Q: The target is methionine--tRNA ligase: MEVSFEDFKKMDIRVGKIIKVEEPEGSKTMLKMTVDFGNEQRIAMAGLKNYYKPEDFIDKKFVFILNLERKKFLGIESECMILAADNEKGDVVLIRPEKEIEVGSRIR

The starting binder is a nanobody, numbered sequentially: QVQLVESGGGLVQPRGSLRLSCAASGFDFGFYSMSWYRQAPGKEREMVSTILRKDGSTNYSDSVKGRFTISRDNAKNTVYLHMNSLKPEDTAVYYCNAVRGNEMPWGQGTQVTVSS

Computed backbone of the complex, before any changes:
């Protein structure tokens, strides 16, 4: 099914920098990440604990969608989602800017 | 649509055994880490066991180590919890949970009652 360009433009996708990573108590899969978008910070919840170490995230820029319907994970509200690619081989690969770009830059 | 359906719960005597199943549908089961949680009356839901998607490694809460075994069958899109040496303290609703990225669907739960 095709998606219109107008529908695509409704998605708020930005470059964010992860500034804090926490491991929620009682989960073997979930991470709680604090993400800086320049003018605001948001919490992202993601099942990345077993694919990456906290050092792999801190002070690095990744791509996030900010305007999905918010959901709670283990009682914690997720305010944005980190974008990743995965495959049947077990890889989970995060999406990063190809070159340096300012925090908060919009994906189009 | 993602669905998780637990089964195999019931009434059992102390030191008895049960095998819980969680049938998954509507998603690529092999992409998810799978967990069992439980919730006793008046208590918060707690993790029981997890089997990781990445390497199939398993993890157990201290209260169930040595008594419970988690396993998965990717061909049948099913995760299992084999519960042995059951105690009255194991009485709870048992929930199946799956995790992939920021997806964390839950099943509706199956009641396990260990008579005292």
């Amino acid at each position: 099914m095709e998606v219109s360009f107008e529908d695509f433009k409704k998605m708020d996708i930005r470059v964010g920098k992860i500034i804090k990573v926490e491991e929620p108590e009682g989960s073997k899969t979930m991470l709680k990440m604090t993400v800086d978008f320049g003018n605001e910070q948001r919490i992202a919840m993601a099942g990345l604990k077993n694919y990456y170490k906290p050092e792999d995230f801190i002070d690095k820029k990744f791509v996030f969608i900010l305007n999905l319907e918010r959901k709670k994970f283990l009682g914690i509200e997720s305010e944005c989602m980190i974008l990743a690619a995965d495959n049947e081989k077990g890889d989970v690969v995060l999406i990063r800017p190809e070159k340096e770009i300012e925090v908060g830059s919009r994906i189009r | 649509q993602v669905q998780l359906v637990e089964s195999g719960g019931g009434l059992v005597q102390p030191r008895g055994s049960l095998r819980l199943s969680c049938a998954a549908s509507g998603f690529d089961f092999g992409f998810y880490s799978m967990s069992w949680y439980r919730q006793a009356p008046g208590k918060e839901r707690e993790m029981v066991s997890t089997i990781l998607r990445k390497d199939g490694s398993t993890n157990y809460s201290d209260s169930v180590k040595g008594r419970f075994t988690i396993s998965r069958d990717n061909a049948k899109n099913t995760v299992y919890l084999h519960m042995n040496s059951l105690k009255p303290e194991d009485t709870a609703v048992y929930y199946c949970n799956a995790v992939r990225g920021n997806e964390m669907p839950w099943g509706q739960g199956t009641q396990v009652t260990v008579s005292s």

How does it sit?

A: Binder CDR3 lies along target T29, M30, F73, L74 and M81, with G101 hydrogen-bonded backbone to backbone with target G47, and R100 salt-bridged to target D86. In CDR1, F31 rests against the target's D86–E88 stretch. CDR2 reaches target K28, N50, Y51 and N87. All structures and binding effects here are model predictions, and experiments might show otherwise.

Q: With that as the template, what do F31K and N59W do, or rather F31->K and N59->W together?

A: They are predicted to be very damaging. The variant has no reliable placement, so its contacts are unknown. It gives up the ring lying against target D86–E88 and adds CDR2 bulk beside target K28; either could be responsible.

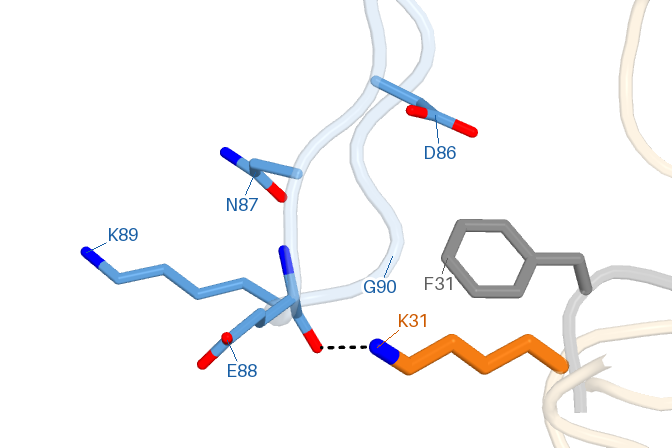
F31->K near target D86–G90, with the old side chain gray, the new one orange and target residues blue. Dashes in these pictures mark polar contacts in a single prediction; a bond that most other predictions lack is treated as absent in the text.

Q: How about R100->D with N102->D, both in CDR3?

A: The modelled interaction gets far weaker, and the binder finds no dependable position. Aspartate at 100 would face target D86 with like charge in place of a salt bridge. At 102, it would bring charge to the nonpolar target F73 and M81. Both are plausible costs.

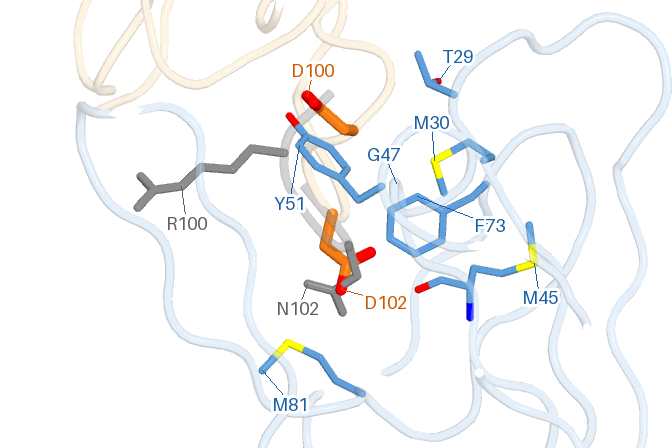
R100->D and N102->D, laid onto the template's pose, near target M30, M45, F73 and M81.

Q: What about G101->L in CDR3?

A: It is predicted to strengthen binding, and this variant becomes the template. The backbone bond to target G47 survives, while leucine reaches target A84, probably covering nonpolar surface that glycine leaves bare. Binder framework residue M47 also gains contact with target G26.

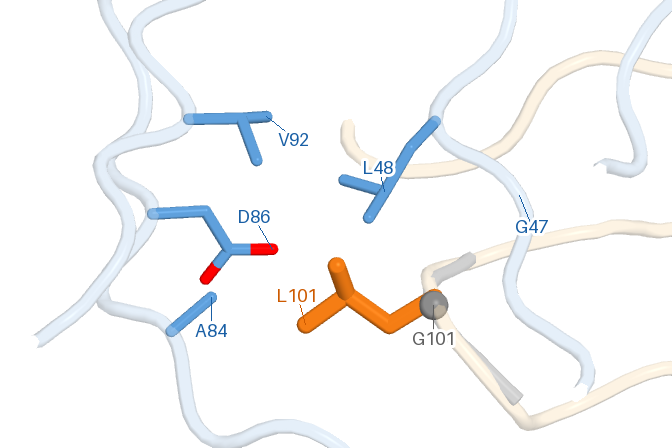
G101->L among target G47, L48, A84, D86 and V92.

Q: And F31->L with N59->K?

A: The pair is predicted to diminish binding sharply. Leucine touches target E88 but loses D86 and N87, while lysine still meets target K28, now with like charge. Binder R53 gains a salt bridge to target D86 but lets go of target G90. The shares of the loss are unclear.

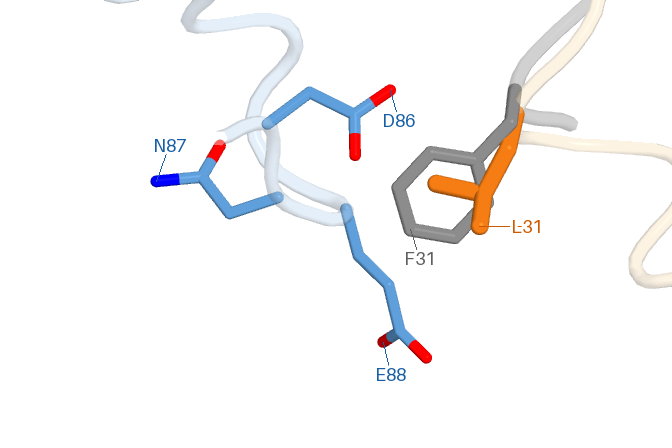
F31->L beside target D86, N87 and E88.

Q: What follows from F31->Y and L101->G?

A: The modelled interaction gets weaker. Tyrosine keeps phenylalanine's contacts and adds a hydrogen bond to the target E88 backbone. Glycine loses target A84, and the binder's framework loses contacts with target G26 and L74. Undoing the earlier gain at 101 could explain this, leaving tyrosine's own effect uncertain.

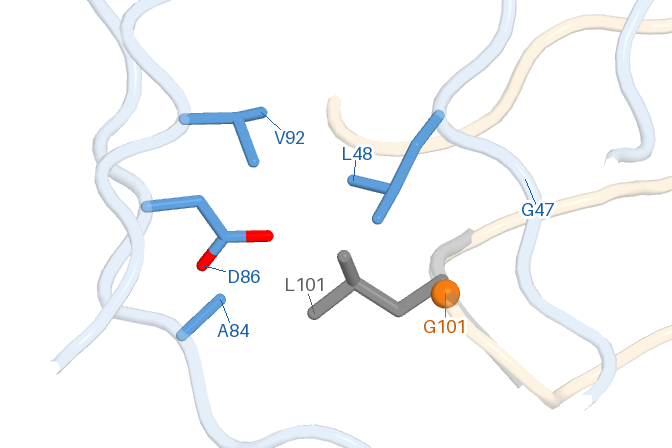
L101->G near target G47, A84 and V92.

Q: What does V99->P do in CDR3?

A: This mutation alone is predicted to be highly damaging, with no trustworthy pose. Valine sits against target T29 and M30. Proline changes that fit and constrains the backbone, which may displace the neighboring binder residues 100 and 101.

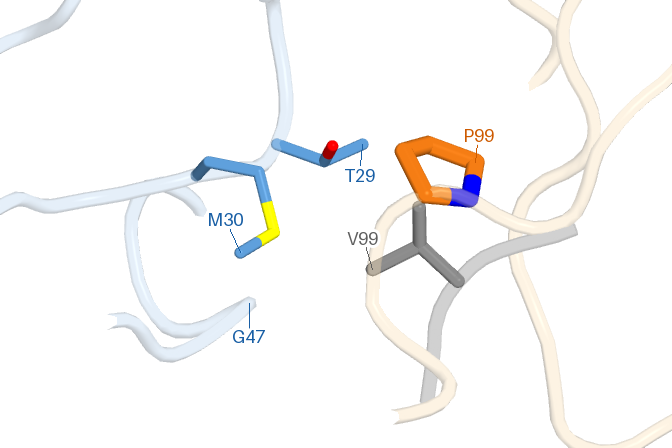
V99->P, laid onto the template's pose, near target T29, M30 and G47.

Q: How does S33->R in CDR1 fare with L101->I?

A: The combination is predicted to weaken binding. Serine only grazes target T29, whereas arginine hydrogen-bonds to the backbone of target T29, G47 and K49. Isoleucine keeps the G47 bond and A84, adding target D86 and V92. However, binder M47, L52 and R53 lose their links to target G26, N50 and G90, respectively, so the new contacts may cost fit elsewhere.

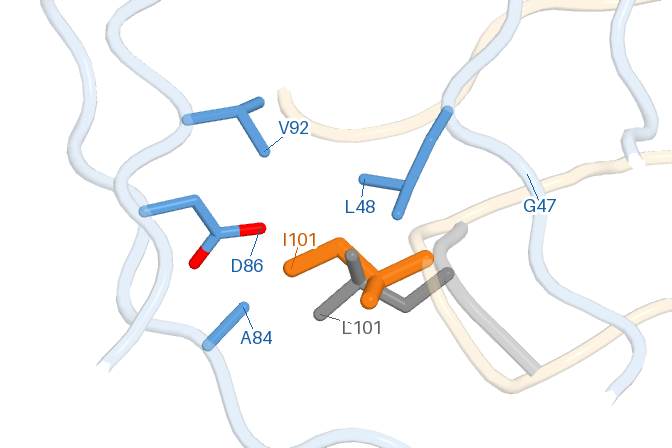
L101->I beside target G47, A84, D86 and V92.

Q: What about L101->V?

A: It is predicted to be tolerated, with essentially no change, so the template keeps leucine. Valine retains the bond to target G47 and trades A84 for L48 and V92, while binder N102 gains a hydrogen bond to the target I82 backbone. One nonpolar contact seems able to replace another here.

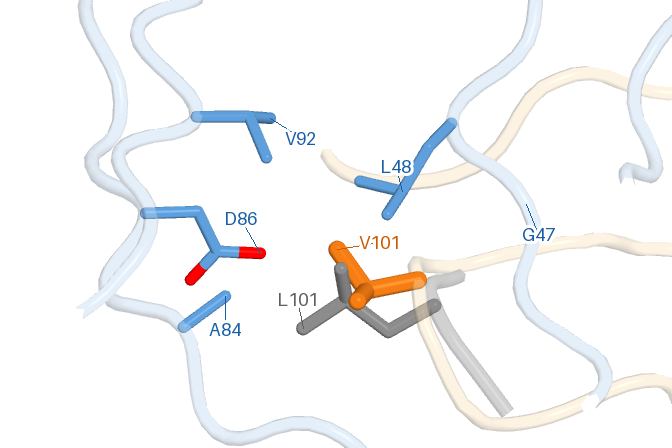
L101->V near target G47, L48, A84 and V92.

Q: And F31->Y with R53->L in CDR2?

A: The modelled interaction gets weaker. Tyrosine keeps the contacts with target D86–E88. Leucine cannot make arginine's hydrogen bonds to the backbone of target N87 and G90, and merely brushes target Y51. Those lost bonds are a plausible cause, though neither mutation is isolated.

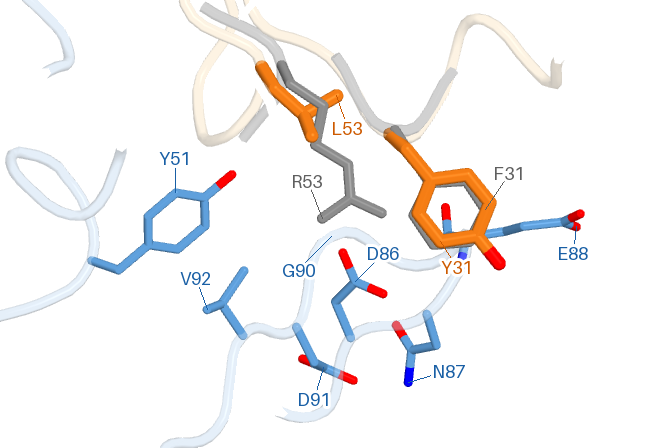
F31->Y and R53->L near target Y51, D86–E88 and G90.

Q: What happens with F31->W and R53->Y?

A: They are predicted to diminish binding greatly, and no convincing pose emerges. Tryptophan may be too broad for phenylalanine's place against target D86–E88, and tyrosine may be unable to reproduce arginine's backbone bonds.

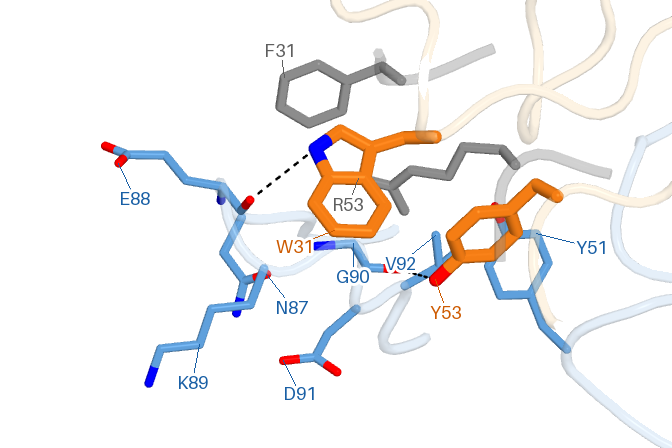
F31->W and R53->Y near target Y51 and N87–V92.

Q: How about V99->Y?

A: Predicted binding becomes much weaker, without a settled position for the binder. A large ring may not fit against target T29 and M30. Taken with proline, this suggests a site closely matched to valine's compact, branched shape.

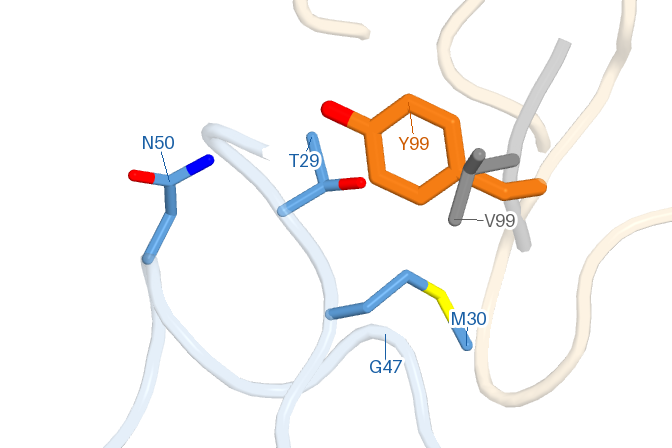
V99->Y near target T29, M30, G47 and N50.

Q: What do F31->P and R100->Q do?

A: Together they are predicted to be severely damaging, leaving the pose undetermined. Proline removes the aromatic ring, and neutral glutamine cannot form a salt bridge. Both original residues meet target D86, so that region probably loses support from both loops.

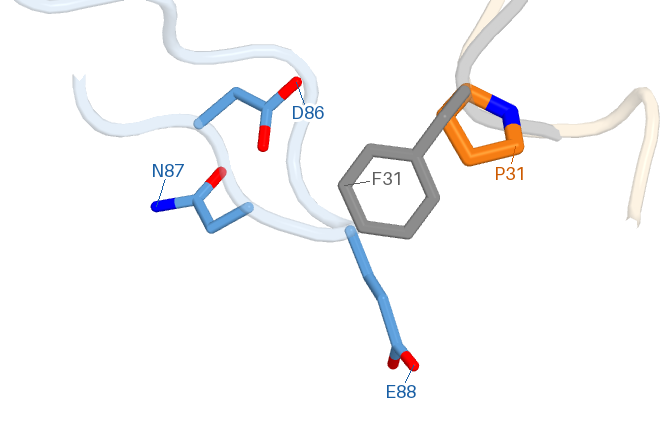
F31->P, laid onto the template's pose, near target D86, N87 and E88.

Q: And L101->I by itself?

A: The modelled interaction is about unchanged, and the template stays. Isoleucine keeps target G47 and A84 and adds D86 and V92. Binder N102 gains a bond to target I82, while binder R53 loses its bond to target G90. This points to S33->R as the likely liability in the earlier pairing, despite its hydrogen bonds.

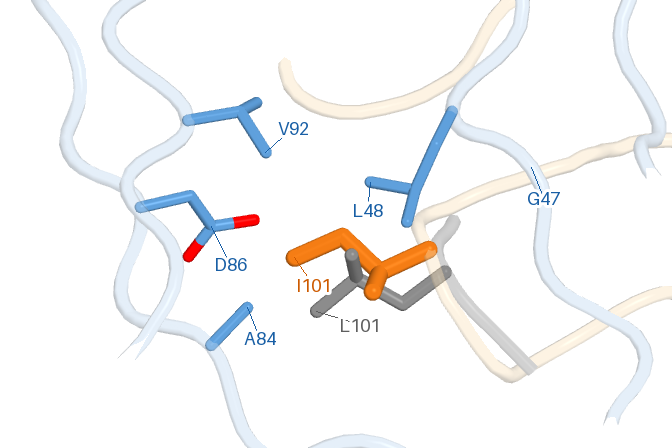
L101->I among target G47, L48, A84, D86 and V92.

Q: What about F31->V with N59->L?

A: This variant is predicted to weaken binding greatly. Valine hardly reaches target N87 and E88 and loses D86. Leucine still touches target K28, and binder R53 loses its bond to target G90. As with F31->L, reduced coverage may matter, but position 59 changes in both variants.

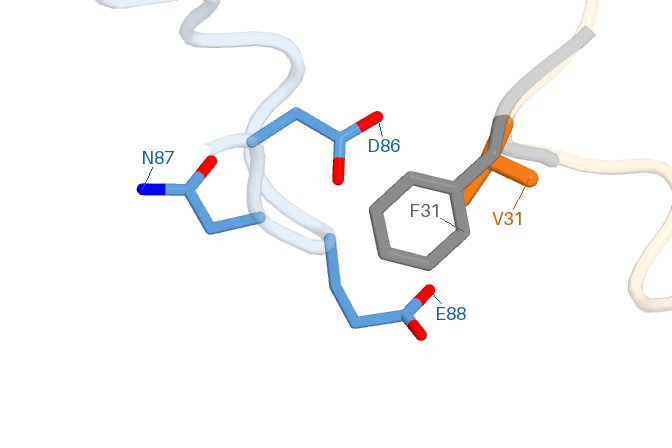
F31->V beside target D86, N87 and E88.

Q: How do G30->Y in CDR1 and N102->G in CDR3 fare?

A: They are predicted to be advantageous, and both enter the template. Binder position 30, previously without a lasting contact, now leans on target E88 and hydrogen-bonds to its backbone. Glycine at 102 only skims target M81, where asparagine rested. Binder M104 gains target M45 and loses L74, which binder R45 picks up, and binder R53 leaves target G90. The new ring, a freer CDR3 or both could account for the gain.

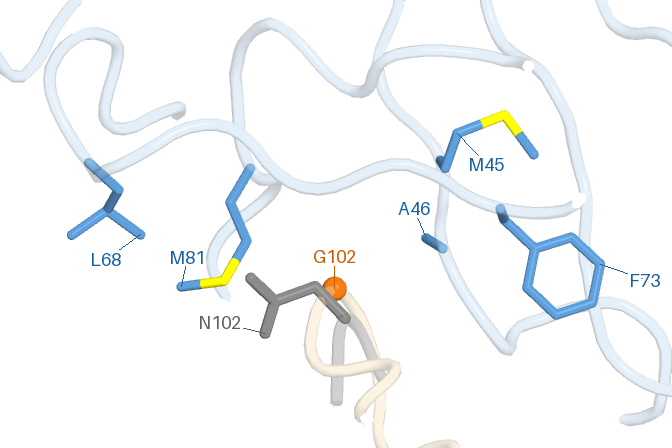
N102->G near target M45, A46, F73 and M81.

Q: What about Y30->I with L52->Y in CDR2?

A: The modelled interaction gets far weaker, and no reliable arrangement is found. Isoleucine lacks the ring and hydroxyl that tyrosine offers target E88, while tyrosine at 52 may crowd target N50, where leucine fits. Their effects cannot be separated.

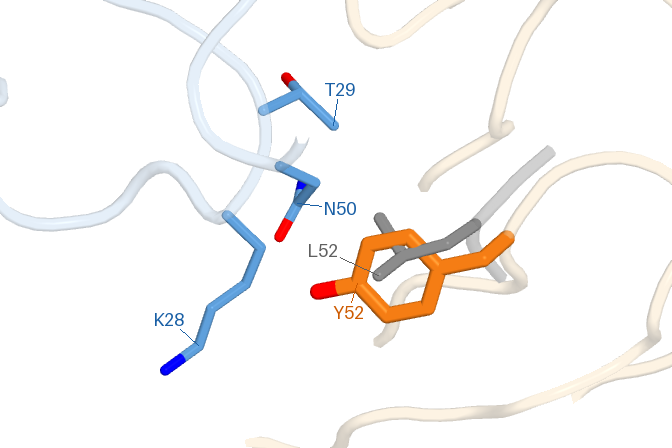
L52->Y, laid onto the template's pose, near target K28, T29 and N50.

Q: And L101->I with M104->F, both in CDR3?

A: The pair is predicted to boost binding and is carried into the template. Isoleucine again adds target D86 and V92. Phenylalanine keeps target M30 and F73, gives up M45, and reaches K71, K72 and S78. A broad ring should suit those nonpolar side chains and the lysines' hydrocarbon stems. Since isoleucine alone changes little in the earlier template, phenylalanine is the likelier contributor, though it is never tried alone.

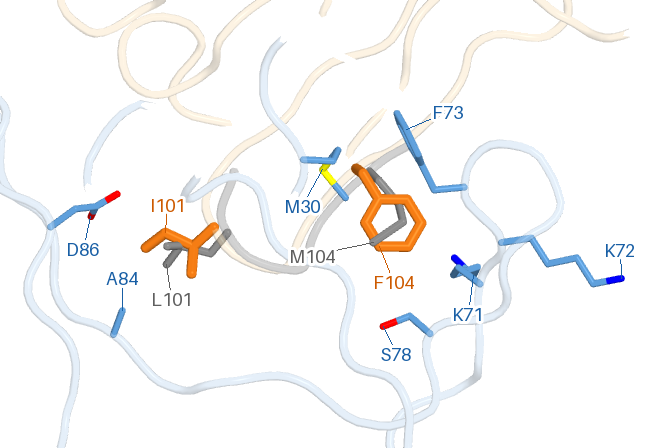
L101->I and M104->F near target M30, K71–F73, S78, A84 and D86.

Q: What do R53->L and R100->K do?

A: They are predicted to diminish binding markedly, and the binder shifts. Neither new residue holds a steady contact, so the hydrogen bond to target N87 and the salt bridge to D86 disappear. Binder F31 also leaves target D86–E88. Lysine's positive charge does not preserve the bridge here, although R53->L may share the blame.

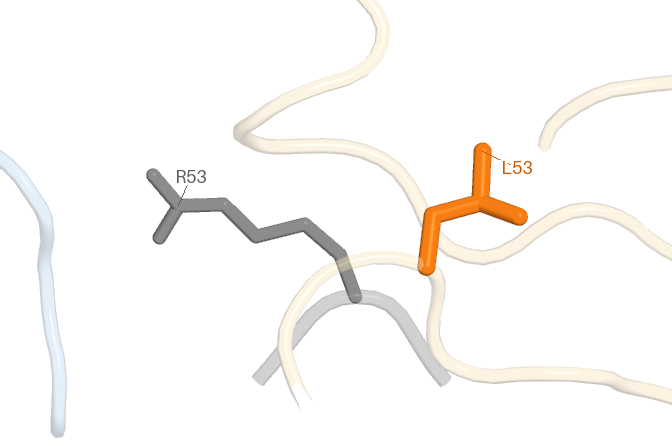
R53->L, with the old binder laid onto the new pose and no target residue close enough to draw.

Q: Which design comes out best overall?

A: The one carrying G30->Y, G101->I, N102->G and M104->F. It has a confidently modelled interface and is predicted to bind far more strongly than the start: QVQLVESGGGLVQPRGSLRLSCAASGFDFYFYSMSWYRQAPGKEREMVSTILRKDGSTNYSDSVKGRFTISRDNAKNTVYLHMNSLKPEDTAVYYCNAVRIGEFPWGQGTQVTVSS

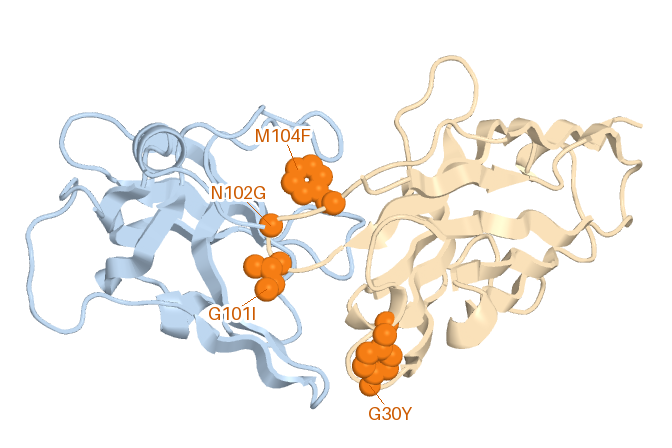
The final complex, with the target pale blue, the binder pale orange and side chains that differ from the start as orange spheres.

Q: What does this target want from a binder?

A: The predictions favor a CDR3 with compact V99 against target T29 and M30, R100 bridging to target D86, and a branched nonpolar residue at 101, its backbone bonded to target G47. Leucine, isoleucine and valine all serve there. F104 against target M30 and K71–F73 is favored, as is G102, though both arrive with partner mutations.

Along target D86–E88, they favor the binder's aromatic Y30 and F31, with R53 hydrogen-bonding to the N87 backbone. Binder L52 and N59 are best retained beside target N50 and K28. The evidence for all these comes from paired changes.

The clearest things to avoid are proline or tyrosine at 99, glycine at 101 and probably arginine at 33. Every variant replacing F31, R53 or R100 is also predicted to bind more weakly, even when it adds a hydrogen bond or salt bridge.